Student: The target is zebrafish small ubiquitin-related modifier 1: MSDTETKPSSDGGEKKDGEYIKLKVIGQDNSEIHFKVKMTTHLKKLKESYSQRQGVPVNSLRFLFEGQRITDNLTPKELGMEDEDVIEVYQEQTGG

The starting design is an antibody Fv, numbered sequentially along each chain: VH: EVQLVQSGAEVKKPGESLKISCKGSGYTYTHYYMGWVRQMPGKGLEWMGIIRLDSLRARYSPSFQGQVTISADKSISTAYLQWSSLKASDTAMYYCARTTEGLLSGIHFAYWGQGTLVTVSS VL: QSVLTQPPSVSGAPGQRVTISCTGSSSYIGPYSSVHWYQQLPGTAPKLLIYGNNNRASGVPDRFSGSKSGTSASLAITGLQSEDEADYYCQSYEVISRRLVFGGGTKLTVL

Folding the sequences together gives this model.
């Protein structure tokens, strides 16, 4: 089954990057789930889809790209992501 | 132990090509970056670029874009830095350096090679 | 010119405290970026000293410490010793532009 696709409007923004890239989402157990997303699509849906697959609330996880936390409204284009880039997932920490 | 071993010193003439290497050992994960850093004689450290070993996608500092090629062979844990046509101004020490396997604290170079001195003179 | 600005040199007597500053724009030194520090002893490769603003790398004495406030980071060295005479570089990484930058370096002289 294909991963959940993030669905922005196809008429979003002047720079219409309809091209999909593959992102590798890697958990602390080194498990790897792949997502195909458009460069201009907010990453919120990827985060929600991953959390659903793991059976945990999305707010119990933190998603990082090269050490930067991915907030819901960031897009692959805004983060400078390219095909095969890696998102690392950690559990939210309460103390440290 | 993580170790990075670079190829030996090079003495070249302007116009010649060159490919130097950095072989890593002592680790199993491929989710890290290998970087190249230039230090011209008497000068500071200059980041040239990085490559992610699992995707083989290289990224360059704007100052080095189009000037060098960074590549890797992940089957032997080796990164490369390559010039098609050397200039005298390429005379410098070249270091490879590797990030940690997780990037939680951001990109930083926890491991460094011993350096490869490249001398380009006529 | 470096995106990260360091003083070209600092000096101190043995036993004293010195600090080395590193300043830059908020994209390189700010709430979403970390500053790292390297020591380069004469004739040797650089060595990671501090990472993630204030974490000492393995084997680094606790007289070395790092901090970050606003758009400035600082490396502090207490109990200065002659073997601390080296060049020190700060470094950051800006995710959006995917740029890694070193400061221009600071030569520490022990008097």
């Amino acid at each position: 089954m294909s991963d959940t696709e993030t669905k922005p409007s196809s008429d979003g923004g002047e720079k219409k990057d309809g091209e999909y890239i593959k992102l590798k989402v890697i958990g602390q157990d080194n498990s790897e789930i792949h997502f195909k997303v458009k460069m201009t699509t907010h990453l919120k849906k990827l985060k929600e889809s991953y959390s659903q697959r793991q059976g945990v609330p999305v707010n119990s996880l933190r998603f990082l790209f090269e050490g930067q936390r991915i907030t819901d409204n960031l897009t692959p284009k805004e983060l400078g992501m390219e095909d095969e880039d890696v998102i690392e997932v950690y559990q939210e920490q309460t103390g440290g | 132990e993580v170790q990075l071993v670079q190829s030996g010193a090079e003495v070249k003439k302007p116009g010649e090509s060159l490919k130097i290497s950095c072989k890593g050992s002592g680790y199993t994960y491929t989710h890290y970056y290998m970087g190249w850093v230039r230090q011209m004689p008497g000068k500071g450290l200059e980041w040239m670029g990085i490559i992610r070993l699992d995707s083989l996608r290289a990224r360059y500092s704007p100052s080095f874009q189009g000037q060098v090629t960074i590549s890797a062979d992940k089957s032997i844990s080796t990164a490369y830095l390559q010039w098609s046509s050397l200039k005298a101004s390429d005379t410098a020490m070249y270091y490879c350096a590797r990030t940690t396997e997780g990037l939680l604290s951001g990109i930083h170079f926890a491991y460094w090679g011993q350096g490869t001195l490249v001398t380009v003179s006529s | 010119q470096s995106v990260l600005t360091q003083p070209p040199s600092v000096s101190g007597a043995p036993g004293q405290r010195v600090t080395i500053s590193c300043t830059g724009s908020s994209s390189y030194i700010g709430p979403y970026s970390s500053v790292h520090w390297y020591q380069q002893l004469p004739g040797t490769a650089p060595k990671l000293l501090i990472y993630g603003n204030n974490n000492r790398a393995s084997g680094v004495p606790d007289r070395f410490s790092g901090s970050k406030s606003g758009t400035s980071a600082s490396l502090a060295i207490t109990g200065l010793q002659s073997e601390d005479e080296a060049d020190y570089y700060c470094q950051s990484y800006e995710v959006i532009s995917r740029r890694l930058v070193f400061g221009g370096g600071t030569k520490l002289t022990v008097l």

How does it sit?

Tutor: Every structure and binding verdict here comes from computation, not measurement. Target E66 is surrounded by heavy Y33, L103 and I107 and light Y93 and R98. Heavy L104 rests against target L64 and Y90, while heavy R57 and R59 pair with the target's acidic E82 and D85.

Student: What does heavy D54S do?

Tutor: It is predicted to be advantageous and is carried forward. In CDR-H2, aspartate grazes target K24 and V86, and serine only K24. Such faint contacts explain little, though shedding a negative charge may suit this acidic surface.

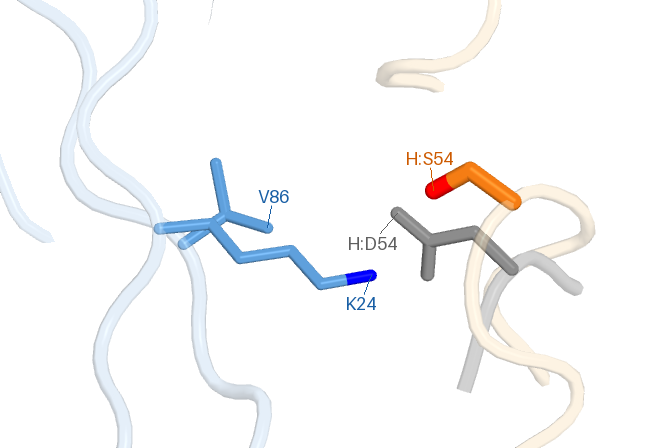
Heavy D54S, with the old side chain gray, the new one orange, and target K24 and V86 blue. These views use one predicted model apiece and draw its polar contacts as dashes; the text counts only contacts that most of the models share.

Student: What about heavy R57M and L104Y with light Y32D and I96S?

Tutor: The calculation favors the set, which becomes the best design so far. In CDR-H3, heavy Y104 keeps leucine's contact with target Y90, lies against L64 and R62, and hydrogen-bonds to R62. Heavy M57 gives up arginine's hydrogen bond to the target D83 backbone. Light 32 makes no lasting contact either way, and light 96 stays peripheral. Tyrosine's broad ring and hydroxyl could help, but no replacement is isolated here.

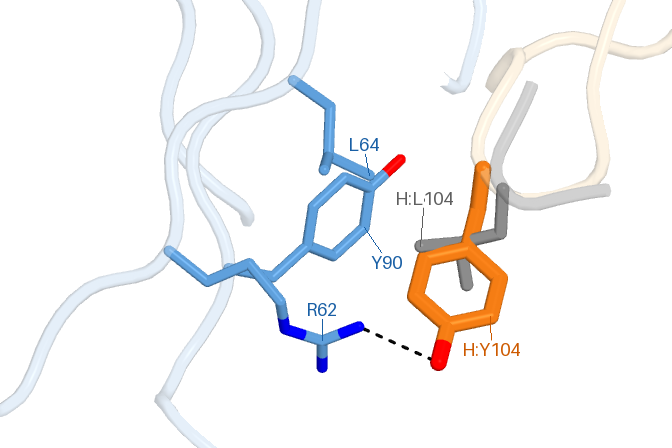
Heavy L104Y beside target R62, L64 and Y90.

Student: And heavy H31I?

Tutor: That is predicted to be deleterious, so histidine stays. In CDR-H1, both side chains lean on target I26 and V86, and isoleucine also meets E88. A branched, nonpolar group may be a poor neighbor for that carboxylate.

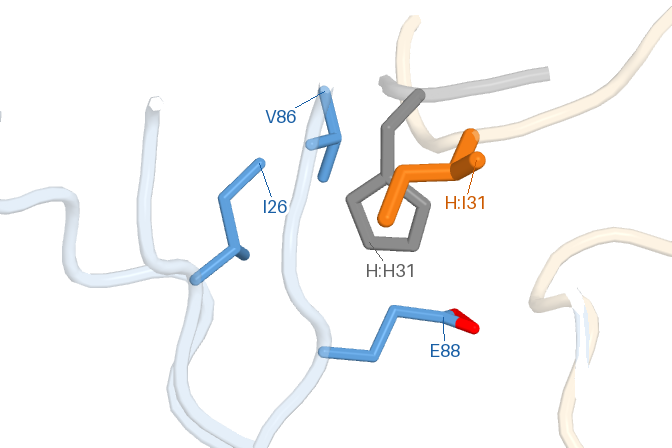
Heavy H31I with target I26, V86 and E88.

Student: How does heavy M57G fare?

Tutor: It is disfavored by the calculation and dropped. Methionine only brushes target D83, and glycine has no stable contact. Elsewhere, heavy Y104 loses its hold on target R62 and L64, so a more flexible CDR-H2 may alter how the antibody sits.

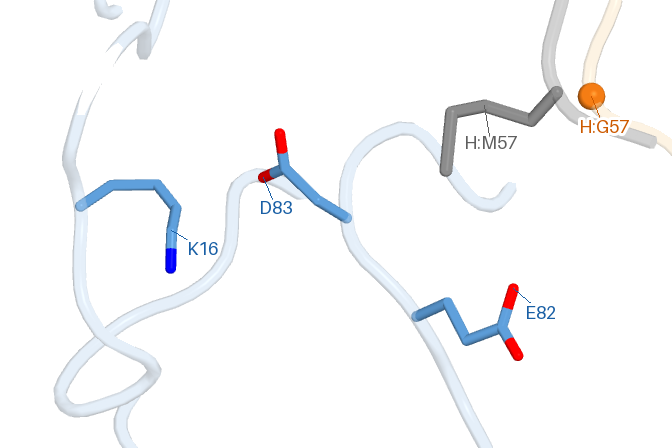
Heavy M57G with target K16, E82 and D83.

Student: Suppose heavy M57K and G106S come with light V95P and S97D?

Tutor: Together they are predicted to be severely damaging, and none is kept. Beforehand, light V95 in CDR-L3 rests on target F65 and Q68, heavy G106 skims E66 and G67, heavy M57 grazes D83, and light S97 has no regular partner. The variant cannot be placed reliably. Proline might distort its loop, or serine crowd the target, but the cause is unresolved.

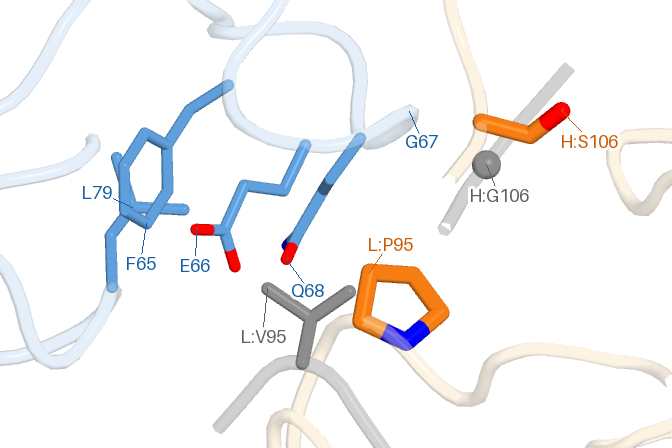
Light V95P and heavy G106S with target F65, E66, G67, Q68 and L79.

Student: What of heavy S54D and Y104L with light D32G and S33T?

Tutor: The calculation strongly disfavors this design, so it is set aside. Heavy L104 still meets target L64 and Y90 but lacks tyrosine's interactions with R62, and heavy D54 loses serine's faint touch on K24. Neither CDR-L1 position engages the target steadily, before or after. Heavy R59 gains a salt bridge to target D85, while light R98 stops pressing against G80. Undoing the favorable heavy D54S plausibly contributes, though the blame cannot be divided.

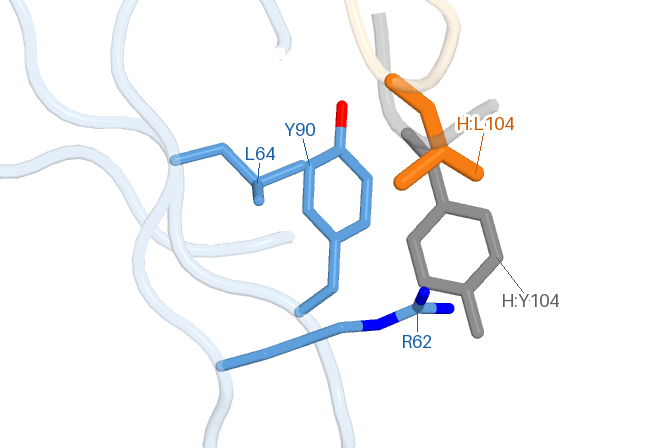
Heavy Y104L beside target R62, L64 and Y90.

Student: What happens with heavy R59G?

Tutor: It is predicted to be highly deleterious, and arginine remains. In the best design so far, this CDR-H2 residue forms a salt bridge with target E66. With glycine, no dependable pose emerges, suggesting that the charge pair helps anchor the antibody.

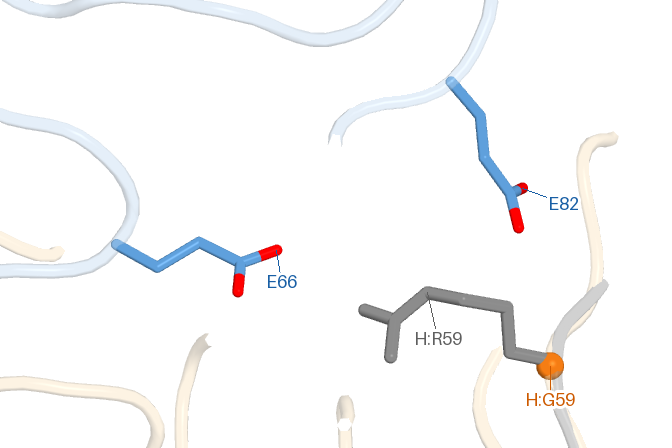
Heavy R59G laid onto the earlier design's pose, with target E66 and E82.

Student: And light S96R?

Tutor: This replacement is predicted to be damaging and is discarded. Serine in CDR-L3 lightly touches target E78, L79 and G80. Arginine also reaches Q68 and L74, but only glancingly, and forms no salt bridge with E78. Although heavy M57 gains contact with target E82, the added bulk seems poorly accommodated.

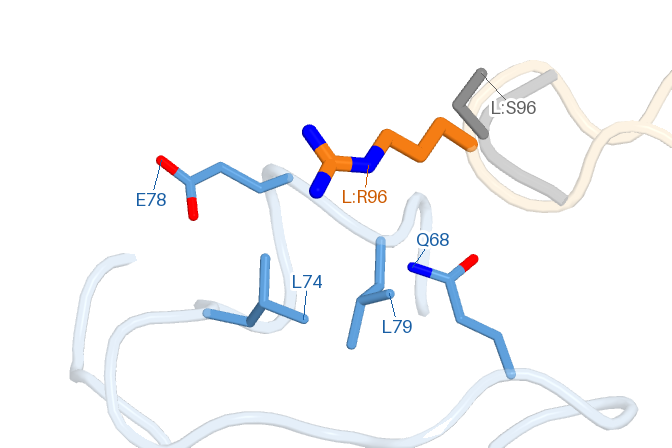
Light S96R with target Q68, L74, E78 and L79.

Student: And light S96G?

Tutor: Glycine is predicted to be beneficial, giving a new best design so far. It skims the same target residues as serine. Nearby, light Y93 gains contact with target Q68, while light V95 leaves F65. Perhaps a smaller, more flexible residue lets the loop settle better.

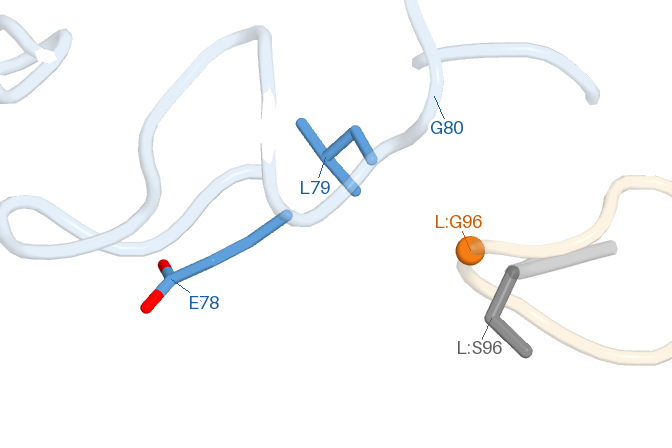
Light S96G with target E78, L79 and G80.

Student: How about heavy R52Y, M57N, L103Q and Y104M?

Tutor: The combination is predicted to be neutral and is not adopted. The pose shifts. Heavy Y52 keeps arginine's contact with target V86 and hydrogen-bonds to E88, while heavy N57 trades contact with G12 for a bond to the E84 backbone. Heavy Q103 loses leucine's backbone bonds to target G67 and E88, and heavy M104 meets R62 and L64 instead of L64 and Y90. Heavy Y33 also loses its bond to target E66. Gains and losses appear to cancel.

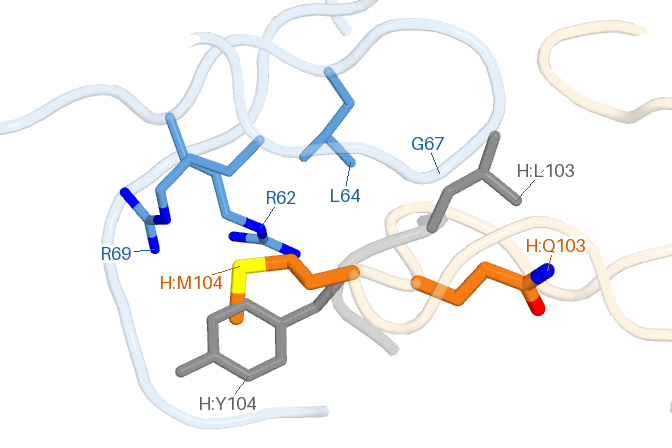
Heavy Y104M and L103Q with target R62, L64, G67 and R69, the old binder laid onto the new pose.

Student: What does heavy G102L do?

Tutor: The calculation disfavors it, so glycine stays. Either residue only grazes target E88 and Y90. Neighboring heavy Y104 gains a backbone hydrogen bond to target E88 but comes off L64, suggesting that leucine nudges CDR-H3 away from useful hydrophobic contact.

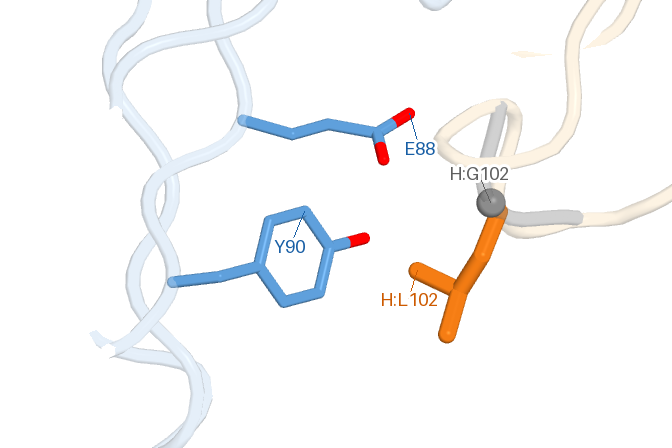
Heavy G102L with target E88 and Y90.

Student: What about light R98F?

Tutor: It is predicted to be very damaging and is rejected. This CDR-L3 arginine forms salt bridges with target E66 and D85, lies against F65 and G80, and hydrogen-bonds to the G80 backbone. Phenylalanine offers neither the charge nor the side-chain donors, which probably explains why the variant has no trustworthy placement.

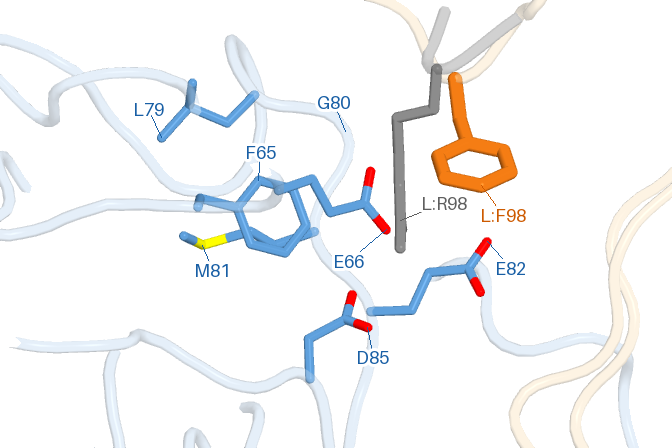
Light R98F laid onto the earlier design's pose, with target residues including F65, E66, G80 and D85.

Student: And heavy M57R?

Tutor: The reversal is predicted to be tolerated, without clear gain, so methionine stays. Arginine exchanges contact with target G12 for a salt bridge to E82 and a hydrogen bond to the D83 backbone. At the rim, the cost of displacing water may offset such polar interactions.

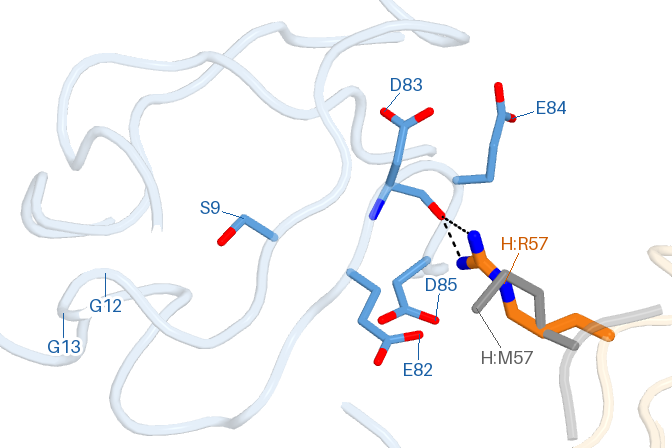
Heavy M57R with target residues including G12, E82 and D83.

Student: How does heavy L103H compare?

Tutor: It is predicted to be neutral, and leucine is retained. Both residues lie against target E66 and use their backbone to bond with G67 and E88. Histidine adds its own hydrogen bond to E88, while light Y93 loses contact with target Q68. The preserved backbone arrangement may explain the even result.

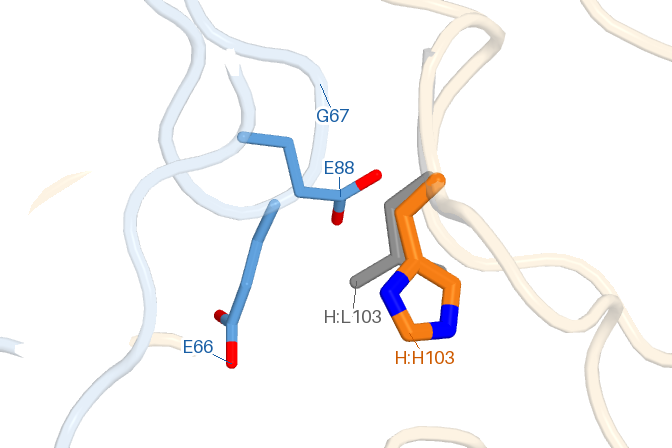
Heavy L103H with target E66, G67 and E88.

Student: What of heavy G102V and Y104L with light D32Y and Y93T?

Tutor: This design is heavily disfavored by the calculation and is not kept. Beforehand, light Y93 hydrogen-bonds to target E66 and rests on Q68, which light D32 brushes. Heavy Y104 covers target L64 and Y90, and heavy G102 skims E88 and Y90. The variant yields no reliable pose. Losing the aromatic rings or crowding CDR-H3 could be responsible, but their effects cannot be separated.

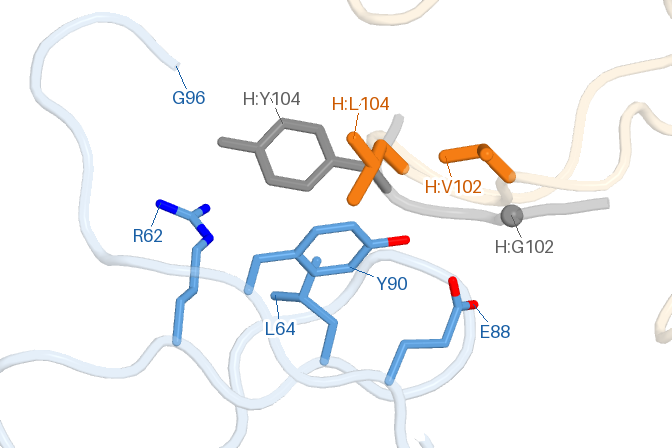
Heavy Y104L and G102V laid onto the earlier design's pose, with target R62, L64, E88, Y90 and G96.

Student: Which design is best overall?

Tutor: The one carrying heavy D54S, R57M and L104Y with light Y32D and I96G. It is strongly favored over the start, and its interface is confidently predicted: VH: EVQLVQSGAEVKKPGESLKISCKGSGYTYTHYYMGWVRQMPGKGLEWMGIIRLSSLMARYSPSFQGQVTISADKSISTAYLQWSSLKASDTAMYYCARTTEGLYSGIHFAYWGQGTLVTVSS VL: QSVLTQPPSVSGAPGQRVTISCTGSSSYIGPDSSVHWYQQLPGTAPKLLIYGNNNRASGVPDRFSGSKSGTSASLAITGLQSEDEADYYCQSYEVGSRRLVFGGGTKLTVL

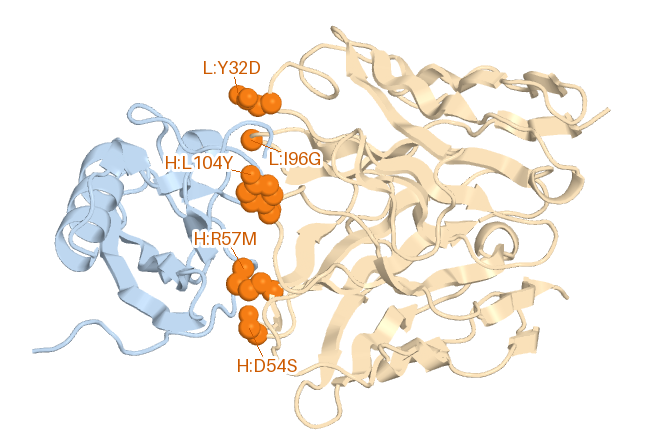
The final complex, with the target pale blue, the binder pale orange, and side chains that differ from the start as orange spheres.

Student: So what does this target want from a binder?

Tutor: The predictions favor arginines at heavy 59 and light 98, pairing with target E66 and, for light 98, D85. Tyrosines at heavy 33 and light 93 also bond to E66, though neither is tested alone. In CDR-H3, the preferred design lays heavy Y104 over target L64 and Y90, while heavy 103 bonds through its backbone and accepts leucine or histidine.

Around that core, the calculation prefers histidine to isoleucine at heavy 31, serine to aspartate at heavy 54, and methionine or arginine to glycine at heavy 57. It disfavors bulk at heavy 102 and light 96, where glycine does best, and among single replacements it most strongly disfavors removing either anchoring arginine.